# Mutations at the interface between a minibinder and a Halobellus HPr protein

The binder covered a patch made of two helical stretches and their adjoining loops, where exposed isoleucines lay among serines and other polar residues. This surface belonged to an HPr family phosphocarrier protein from Halobellus.

Target sequence: MQPEQVASLPSNGGTTDPGGRRFTIASAELASEMATAEGSVVVHHETGLHARPASKFVQTASQFESEIQIRKDGEEANAKSSIAVISLGVGPGEEIQITAEGDDSEAAIERLVELVESDFELDS

Starting minibinder, 63 residues: RKNFNKLVKKYKKVLKKMDDVDDDQIEEFVELAEEAAEENDTDDDDELEKIIDKPFTKFLANL

In silico complex, binder last:
């Protein structure tokens, strides 16, 4: 006669990859729920980050829910504000740092860096 | 309104620093900003700036 009650229940967090890492979702202690990402890129476009490049950058950034900041030489600006981005004054050959915080932060950084590297010629 | 005029002056100052923008184009932006503000009545300065920045972004795309 076999006991049917076999599954003493493992109550640990779920199982994940064979890499031995586990993501345990702490219920509410709300460790930082938001992902963060960052990247750096040089603006090669002959106008820098102005006019059409700036518009394209801001429109692209606005598609993401993450908070996104752009930084040059210690000055920072909201990447979703065209007036702020333009006022940063990024010229050709200057490096910018882009940081994002939110669930889609990695995708946002990847997309924005790719956009800048393509000299703002990227379409989907 | 006074907040609107103040914000538009801020945007115009930035546009005047740009080499590719002349006065006729700046007036075109002002018309777009006026239209957006009329469609989205608000007394909140931060909200008004967001409302104006949308047509500004589109204006930049057309330069």
């Amino acid at each position: 006669m076999q006991p049917e009650q076999v599954a003493s229940l493992p109550s640990n967090g779920g199982t994940t990859d064979p890499g031995g890492r586990r993501f345990t979702i702490a219920s509410a202690e709300l460790a930082s729920e938001m992902a963060t990402a960052e990247g750096s890129v040089v603006v090669h476009h002959e106008t820098g980050l102005h006019a059409r490049p700036a518009s394209k950058f801001v429109q692209t950034a606005s598609q993401f829910e993450s908070e996104i900041q752009i930084r040059k030489d210690g000055e920072e600006a909201n990447a979703k504000s065209s007036i702020a981005v333009i006022s940063l004054g990024v010229g050709p050959g200057e490096e910018i740092q882009i940081t994002a915080e939110g669930d889609d932060s990695e995708a946002a950084i990847e997309r924005l860096v790719e956009l800048v590297e393509s000299d703002f010629e990227l379409d989907s | 309104r006074k907040n609107f005029n103040k914000l538009v002056k801020k945007y115009k100052k930035v546009l005047k620093k740009m080499d590719d923008v002349d006065d006729d184009q700046i007036e075109e932006f002002v018309e777009l900003a006026e239209e957006a503000a009329e469609e989205n009545d608000t007394d909140d300065d931060d909200e008004l700036e967001k409302i104006i920045d949308k047509p500004f972004t589109k204006f930049l795309a057309n330069l």

All structures and binding effects here were predicted by a model, so experiments might show otherwise.

In the starting design, binder Tyr11 and Val14 in helix 1 rested against target Ile83, and loop residue Met18 against target Ala51. Binder helix 3 supplied Asp53, Phe56, Thr57 and Leu60, and the backbone of the terminal Leu63 hydrogen-bonded to target Arg52. Each round modified the current lead, initially this design.

## Round 1: K10L + Y11W + L63R

K10L + Y11W + L63R ranked far worse than the current lead. Binder Lys10 had grazed target Ile83, Tyr11 had packed against it, and Leu63 had bonded to target Arg52. The variant could not be placed reliably, so crowding by tryptophan and repulsion between the arginines remained only possibilities.

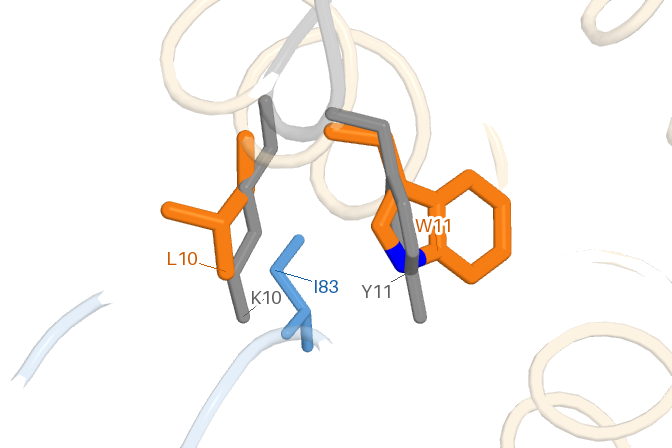
K10L and Y11W beside target Ile83, with old side chains gray, new ones orange and target residues blue. Here and below, any dashes link polar atoms that lie close in one sampled model; the text follows the consensus of the predictions, so the two can differ.

## Round 2: Y11F + D53L

The predicted effect of Y11F + D53L was strongly negative. Binder Asp53 had hydrogen-bonded to the backbone of target Ser82 and Ile83, which a leucine side chain cannot do, while Y11F removed a hydroxyl from the ring beside target Ile83. No dependable complex emerged to separate the two effects.

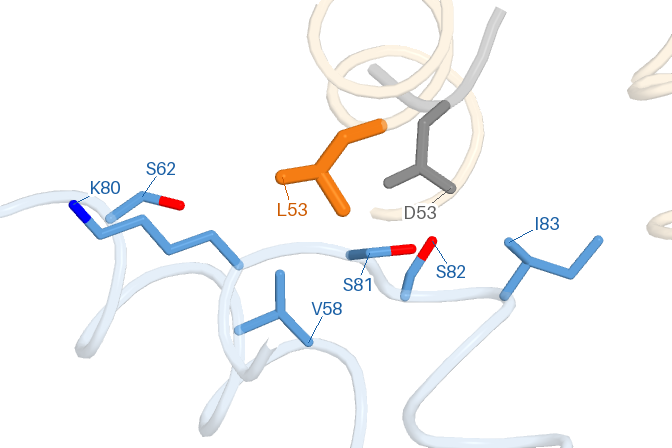
D53L with target Lys80, Ser81, Ser82 and Ile83.

## Round 3: D53A + F56W

D53A + F56W was computed to be highly unfavorable, and its binding mode was uncertain. Alanine removed the binder's hydrogen-bonding carboxylate, and tryptophan enlarged a ring that had fitted against target Ser82 and Ile83. Either could have disrupted this part of the interface.

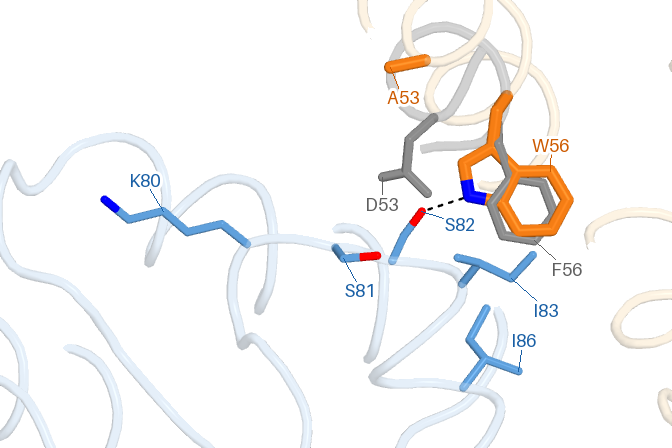
F56W and D53A near target Ser81, Ser82, Ile83 and Ile86.

## Round 4: Y11F + F56N + L60V

Predicted affinity was much lower for Y11F + F56N + L60V. Binder Tyr11 and Phe56 had covered target Ile83, and Leu60 had reached target Ala51 and Ile86. A polar asparagine and a shorter valine probably offered too little nonpolar surface, although no reliable arrangement was obtained to confirm this.

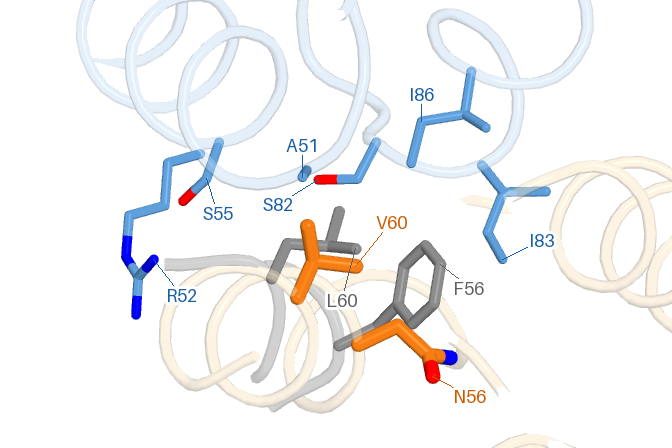
L60V and F56N with target Ala51, Ser82, Ile83 and Ile86.

## Round 5: Y11S + N62V + L63M

With Y11S + N62V + L63M, the design ranked far worse. Binder Ser11 hardly reached target Ile83, and Val14 also lost its packing there. Binder Val62 newly brushed target Arg52, and Met63 kept the backbone bond to it. Uncovering the isoleucine seemed the likeliest cost, one that added hydrogen bonds from binder Asp53 to target Ser81 and Ser82 did not offset.

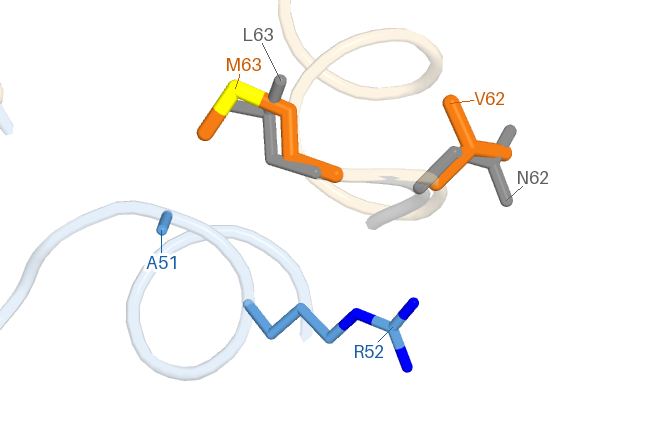
L63M and N62V beside target Ala51 and Arg52.

## Round 6: D53A + L60Y

D53A + L60Y had a large negative predicted effect and gave no trustworthy placement. The binder again lacked the carboxylate that had engaged the backbone of target Ser82 and Ile83. Tyrosine may also have been too bulky for leucine's place against target Ala51 and Ile86.

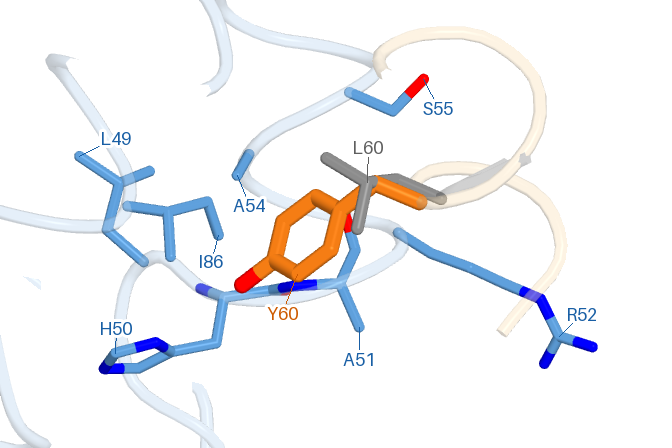
L60Y, overlaid on the earlier design's pose, among target His50, Ala51, Ser55 and Ile86.

## Round 7: E49K + D53R + L63I

E49K + D53R + L63I was computed to be very unfavorable. Binder Glu49 had only skimmed target Ile83 and Leu63 had bonded through its backbone, making D53R the chief suspect. Asp53 had sat at the start of a target helix, where backbone amides generally welcome a carboxylate and suit arginine poorly. The variant's own contacts could not be established.

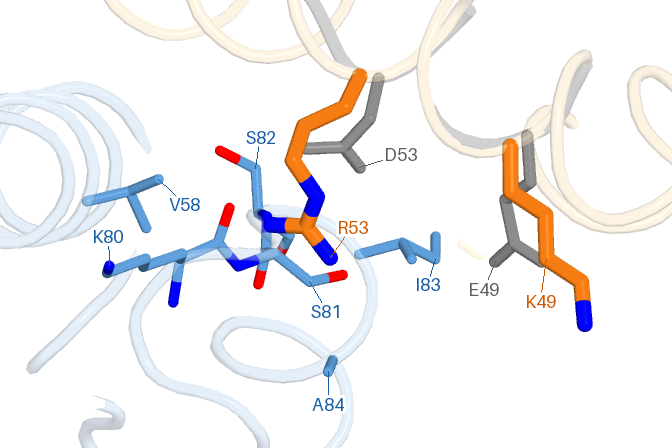
D53R and E49K, overlaid on the earlier design's pose, near target Lys80, Ser81, Ser82 and Ile83.

## Round 8: T57L + L63T

T57L + L63T ranked worse than the current lead. Binder Leu57 kept the backbone bond to target Ser55 and added packing on target Val58 and Ser82, but lacked threonine's hydrogen bond to the latter. Binder Thr63 lost the bond to target Arg52. Broader packing and an extra bond from binder Asp53 to target Ser82 apparently failed to compensate.

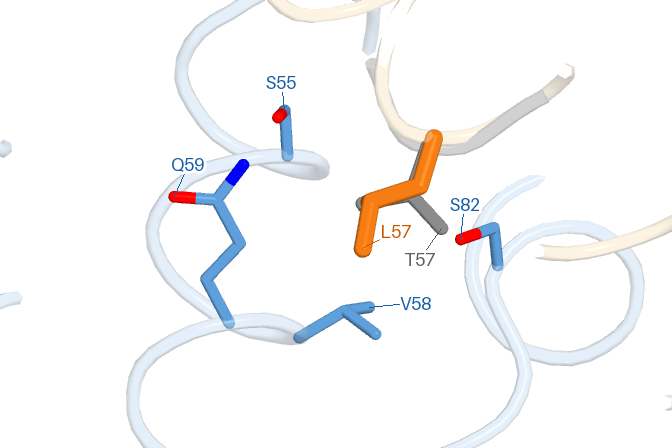
T57L with target Ser55, Val58, Gln59 and Ser82.

## Round 9: Y11W + L60N + L63K

For Y11W + L60N + L63K, predicted affinity was far lower, and the complex was poorly defined. The mutations enlarged the ring that had met target Ile83, replaced the leucine on target Ala51 and Ile86 with a polar amide, and added positive charge near target Arg52. Each was a plausible liability.

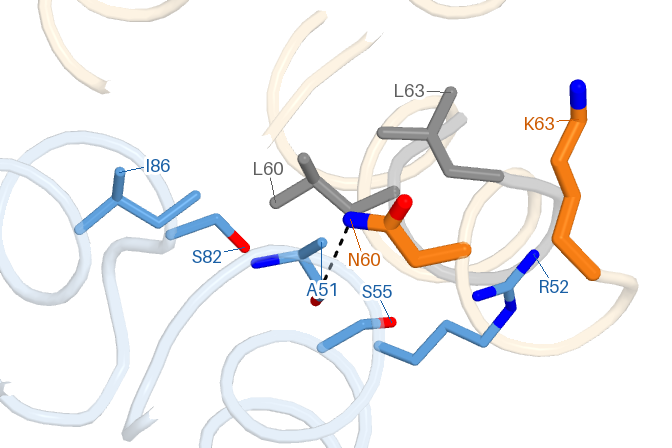
L60N and L63K near target Ala51, Arg52 and Ile86.

## Round 10: M18Y + E34R

M18Y + E34R ranked better and became the current lead. Whereas binder Met18 had touched target Ala51, Tyr18 packed against target His50 and hydrogen-bonded to it, a natural pairing of polar rings. Binder position 34, in helix 2, made no stable contact before or after. Tyrosine was therefore the likelier contributor, though it was not tested alone.

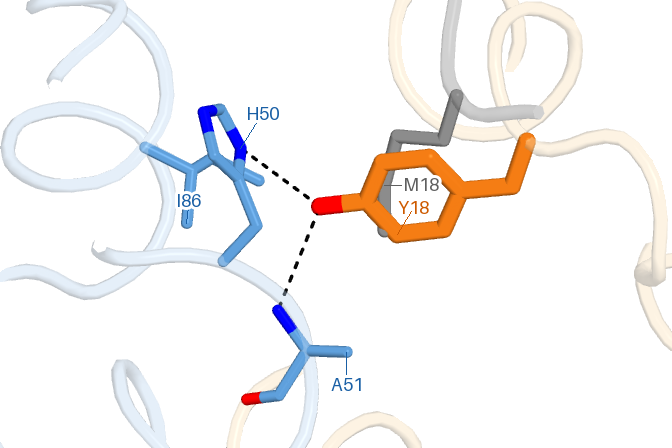
M18Y with target His50, Ala51 and Ile86.

## Round 11: K12V + F56V

The predicted effect of K12V + F56V was strongly negative. In the current lead, binder Phe56 spanned target Ser82, Ile83 and Ile86, but Val56 reached only the serine. Binder position 12 stayed off the interface. Lost packing on both isoleucines probably outweighed a new bond from binder Asp53 to target Ser81.

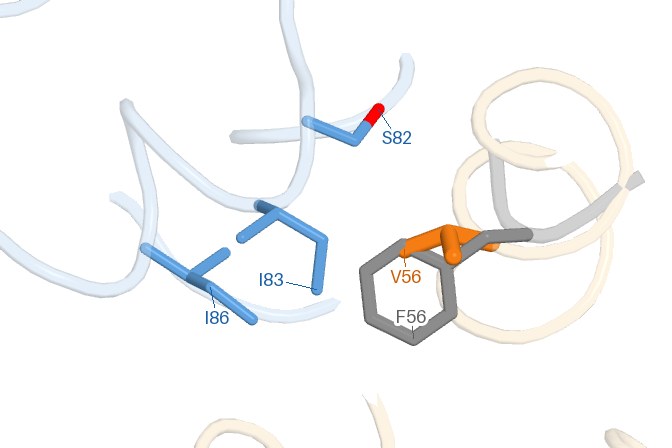
F56V beside target Ser82, Ile83 and Ile86.

## Round 12: E49M + D53E

E49M + D53E was computed to be favorable, and both mutations were carried forward. Binder Glu53 bonded to the backbone and side chain of target Ser82, giving up the backbone bond to target Ile83, while Met49 only grazed target Ser81 and Ile83. Binder Tyr18 moved its hydrogen bond from target His50 to the backbone of target Ile86, and binder Asp20 bonded to the histidine instead. The longer acid may have let the binder settle differently.

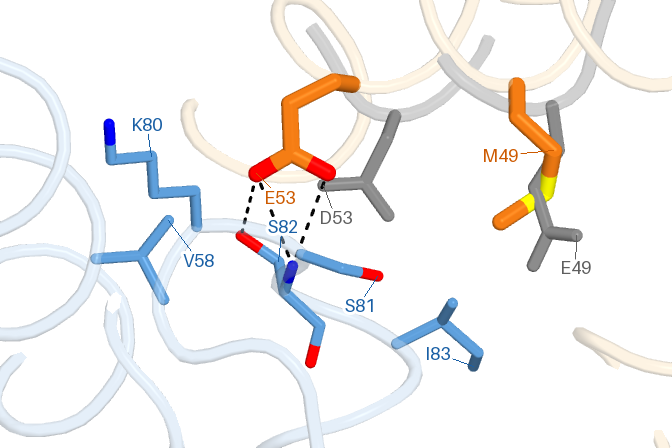
D53E and E49M with target Lys80, Ser81, Ser82 and Ile83.

## Round 13: K13F + E53D

K13F + E53D ranked far worse. Binder Asp53 resumed its earlier contacts, while the new bonds from Tyr18 and Asp20 disappeared, as did Val14 packing on target Ile86. Since binder position 13 made no lasting contact in either form, this supported the inference that glutamate's length helped position the wider interface, without excluding an effect of K13F.

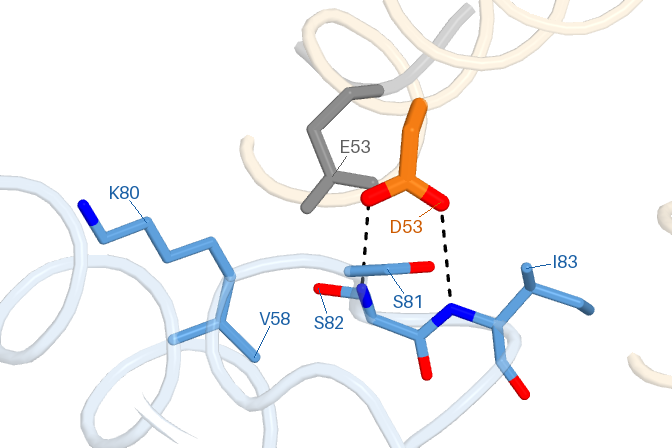
E53D near target Lys80, Ser81, Ser82 and Ile83.

## Round 14: L32R + F56A

L32R + F56A gave much lower predicted affinity. Binder Ala56 kept contact with target Ile83 but lost Ser82 and Ile86, and binder position 32 in helix 2 remained out of contact. Binder Val14 also left target Ile83, and Tyr18 lost its bond to target Ile86. New contacts from binder Leu15, Glu53 and Leu63 apparently could not replace the ring, although arginine may also have disturbed the fold.

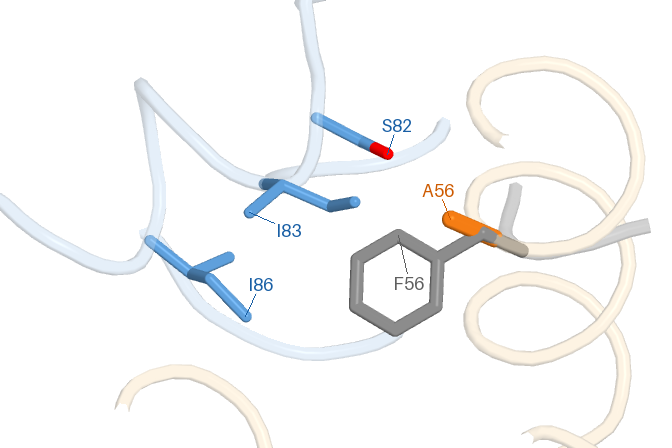
F56A with target Ser82, Ile83 and Ile86.

## Round 15: R1S + K10L + T57Q

Predicted affinity was higher with R1S + K10L + T57Q, which became the current lead. Binder Leu10 packed against target Ile83, which Lys10 no longer touched, while position 1 stayed clear of the target. Binder Gln57 retained the backbone bond to target Ser55 but lost threonine's packing and its bond to target Ser82, and Leu63 lost contact with target Ala51. The added cover on the isoleucine was the most plausible benefit, though it was not isolated.

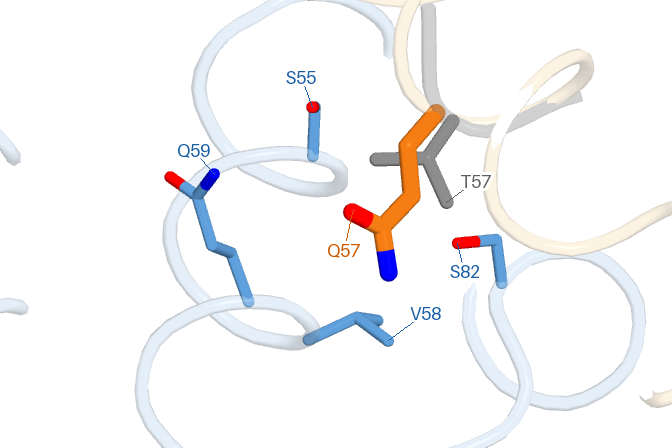
T57Q beside target Ser55, Val58, Gln59 and Ser82.

## Round 16: V14T + F56M

V14T + F56M had a negative predicted effect and was not retained. Binder Thr14 kept valine's contacts with target Ile83, Ile86 and Ser87 but brought a hydroxyl to this largely nonpolar spot. Binder Met56 touched only target Ser82, losing both isoleucines. Either change could have outweighed new packing by binder Gln57 on target Val58 and Leu63 on target Ala51.

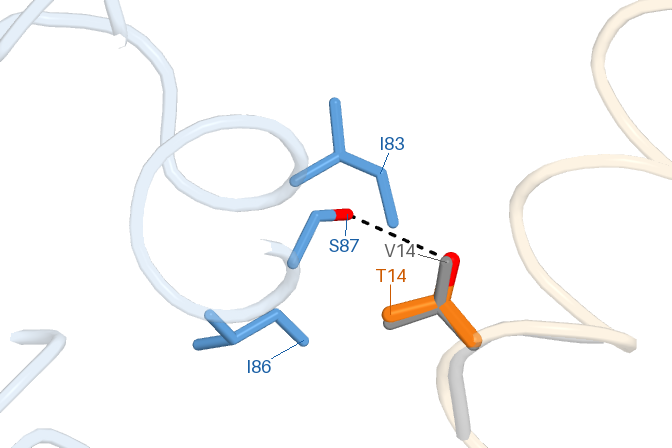
V14T with target Ile83, Ile86 and Ser87.

## The final design and what the predictions favored

The best design came from round 15, carried R1S + K10L + M18Y + E34R + E49M + D53E + T57Q, and ranked far better than the start, with a confidently predicted interface.

Final sequence: SKNFNKLVKLYKKVLKKYDDVDDDQIEEFVELAREAAEENDTDDDDELMKIIEKPFQKFLANL

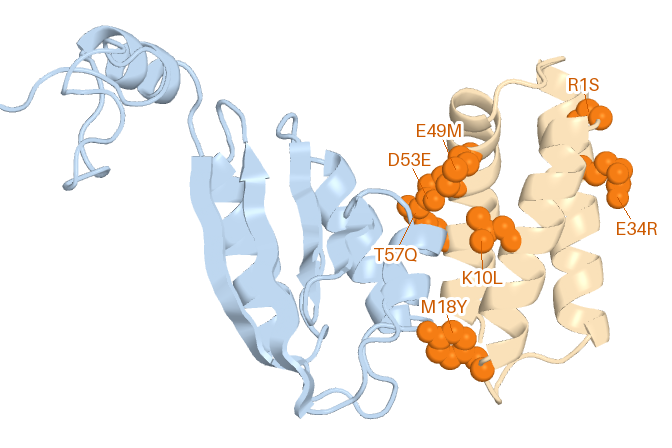
The final complex, with the target pale blue, the binder pale orange and side chains that differ from the start as orange spheres.

The predictions favored nonpolar cover over target Ile83 and Ile86, supplied by aliphatic binder Leu10, Val14 and Leu60 and aromatic Tyr11 and Phe56. Around this core they favored an acid at binder position 53, preferably glutamate, to engage target Ser82, along with Tyr18 and Asp20 to meet target His50. Binder position 57 held target Ser55 through its backbone, whichever side chain was tried.

The predictions argued against nonpolar or positive residues at binder position 53 and against replacing Tyr11, Phe56 or Leu60, whether with larger, smaller or more polar side chains. Variants that changed binder Leu63 also all ranked worse. Because mutations always came in combination, these preferences remained inferences, best supported for the acid at position 53 and the phenyl ring at position 56.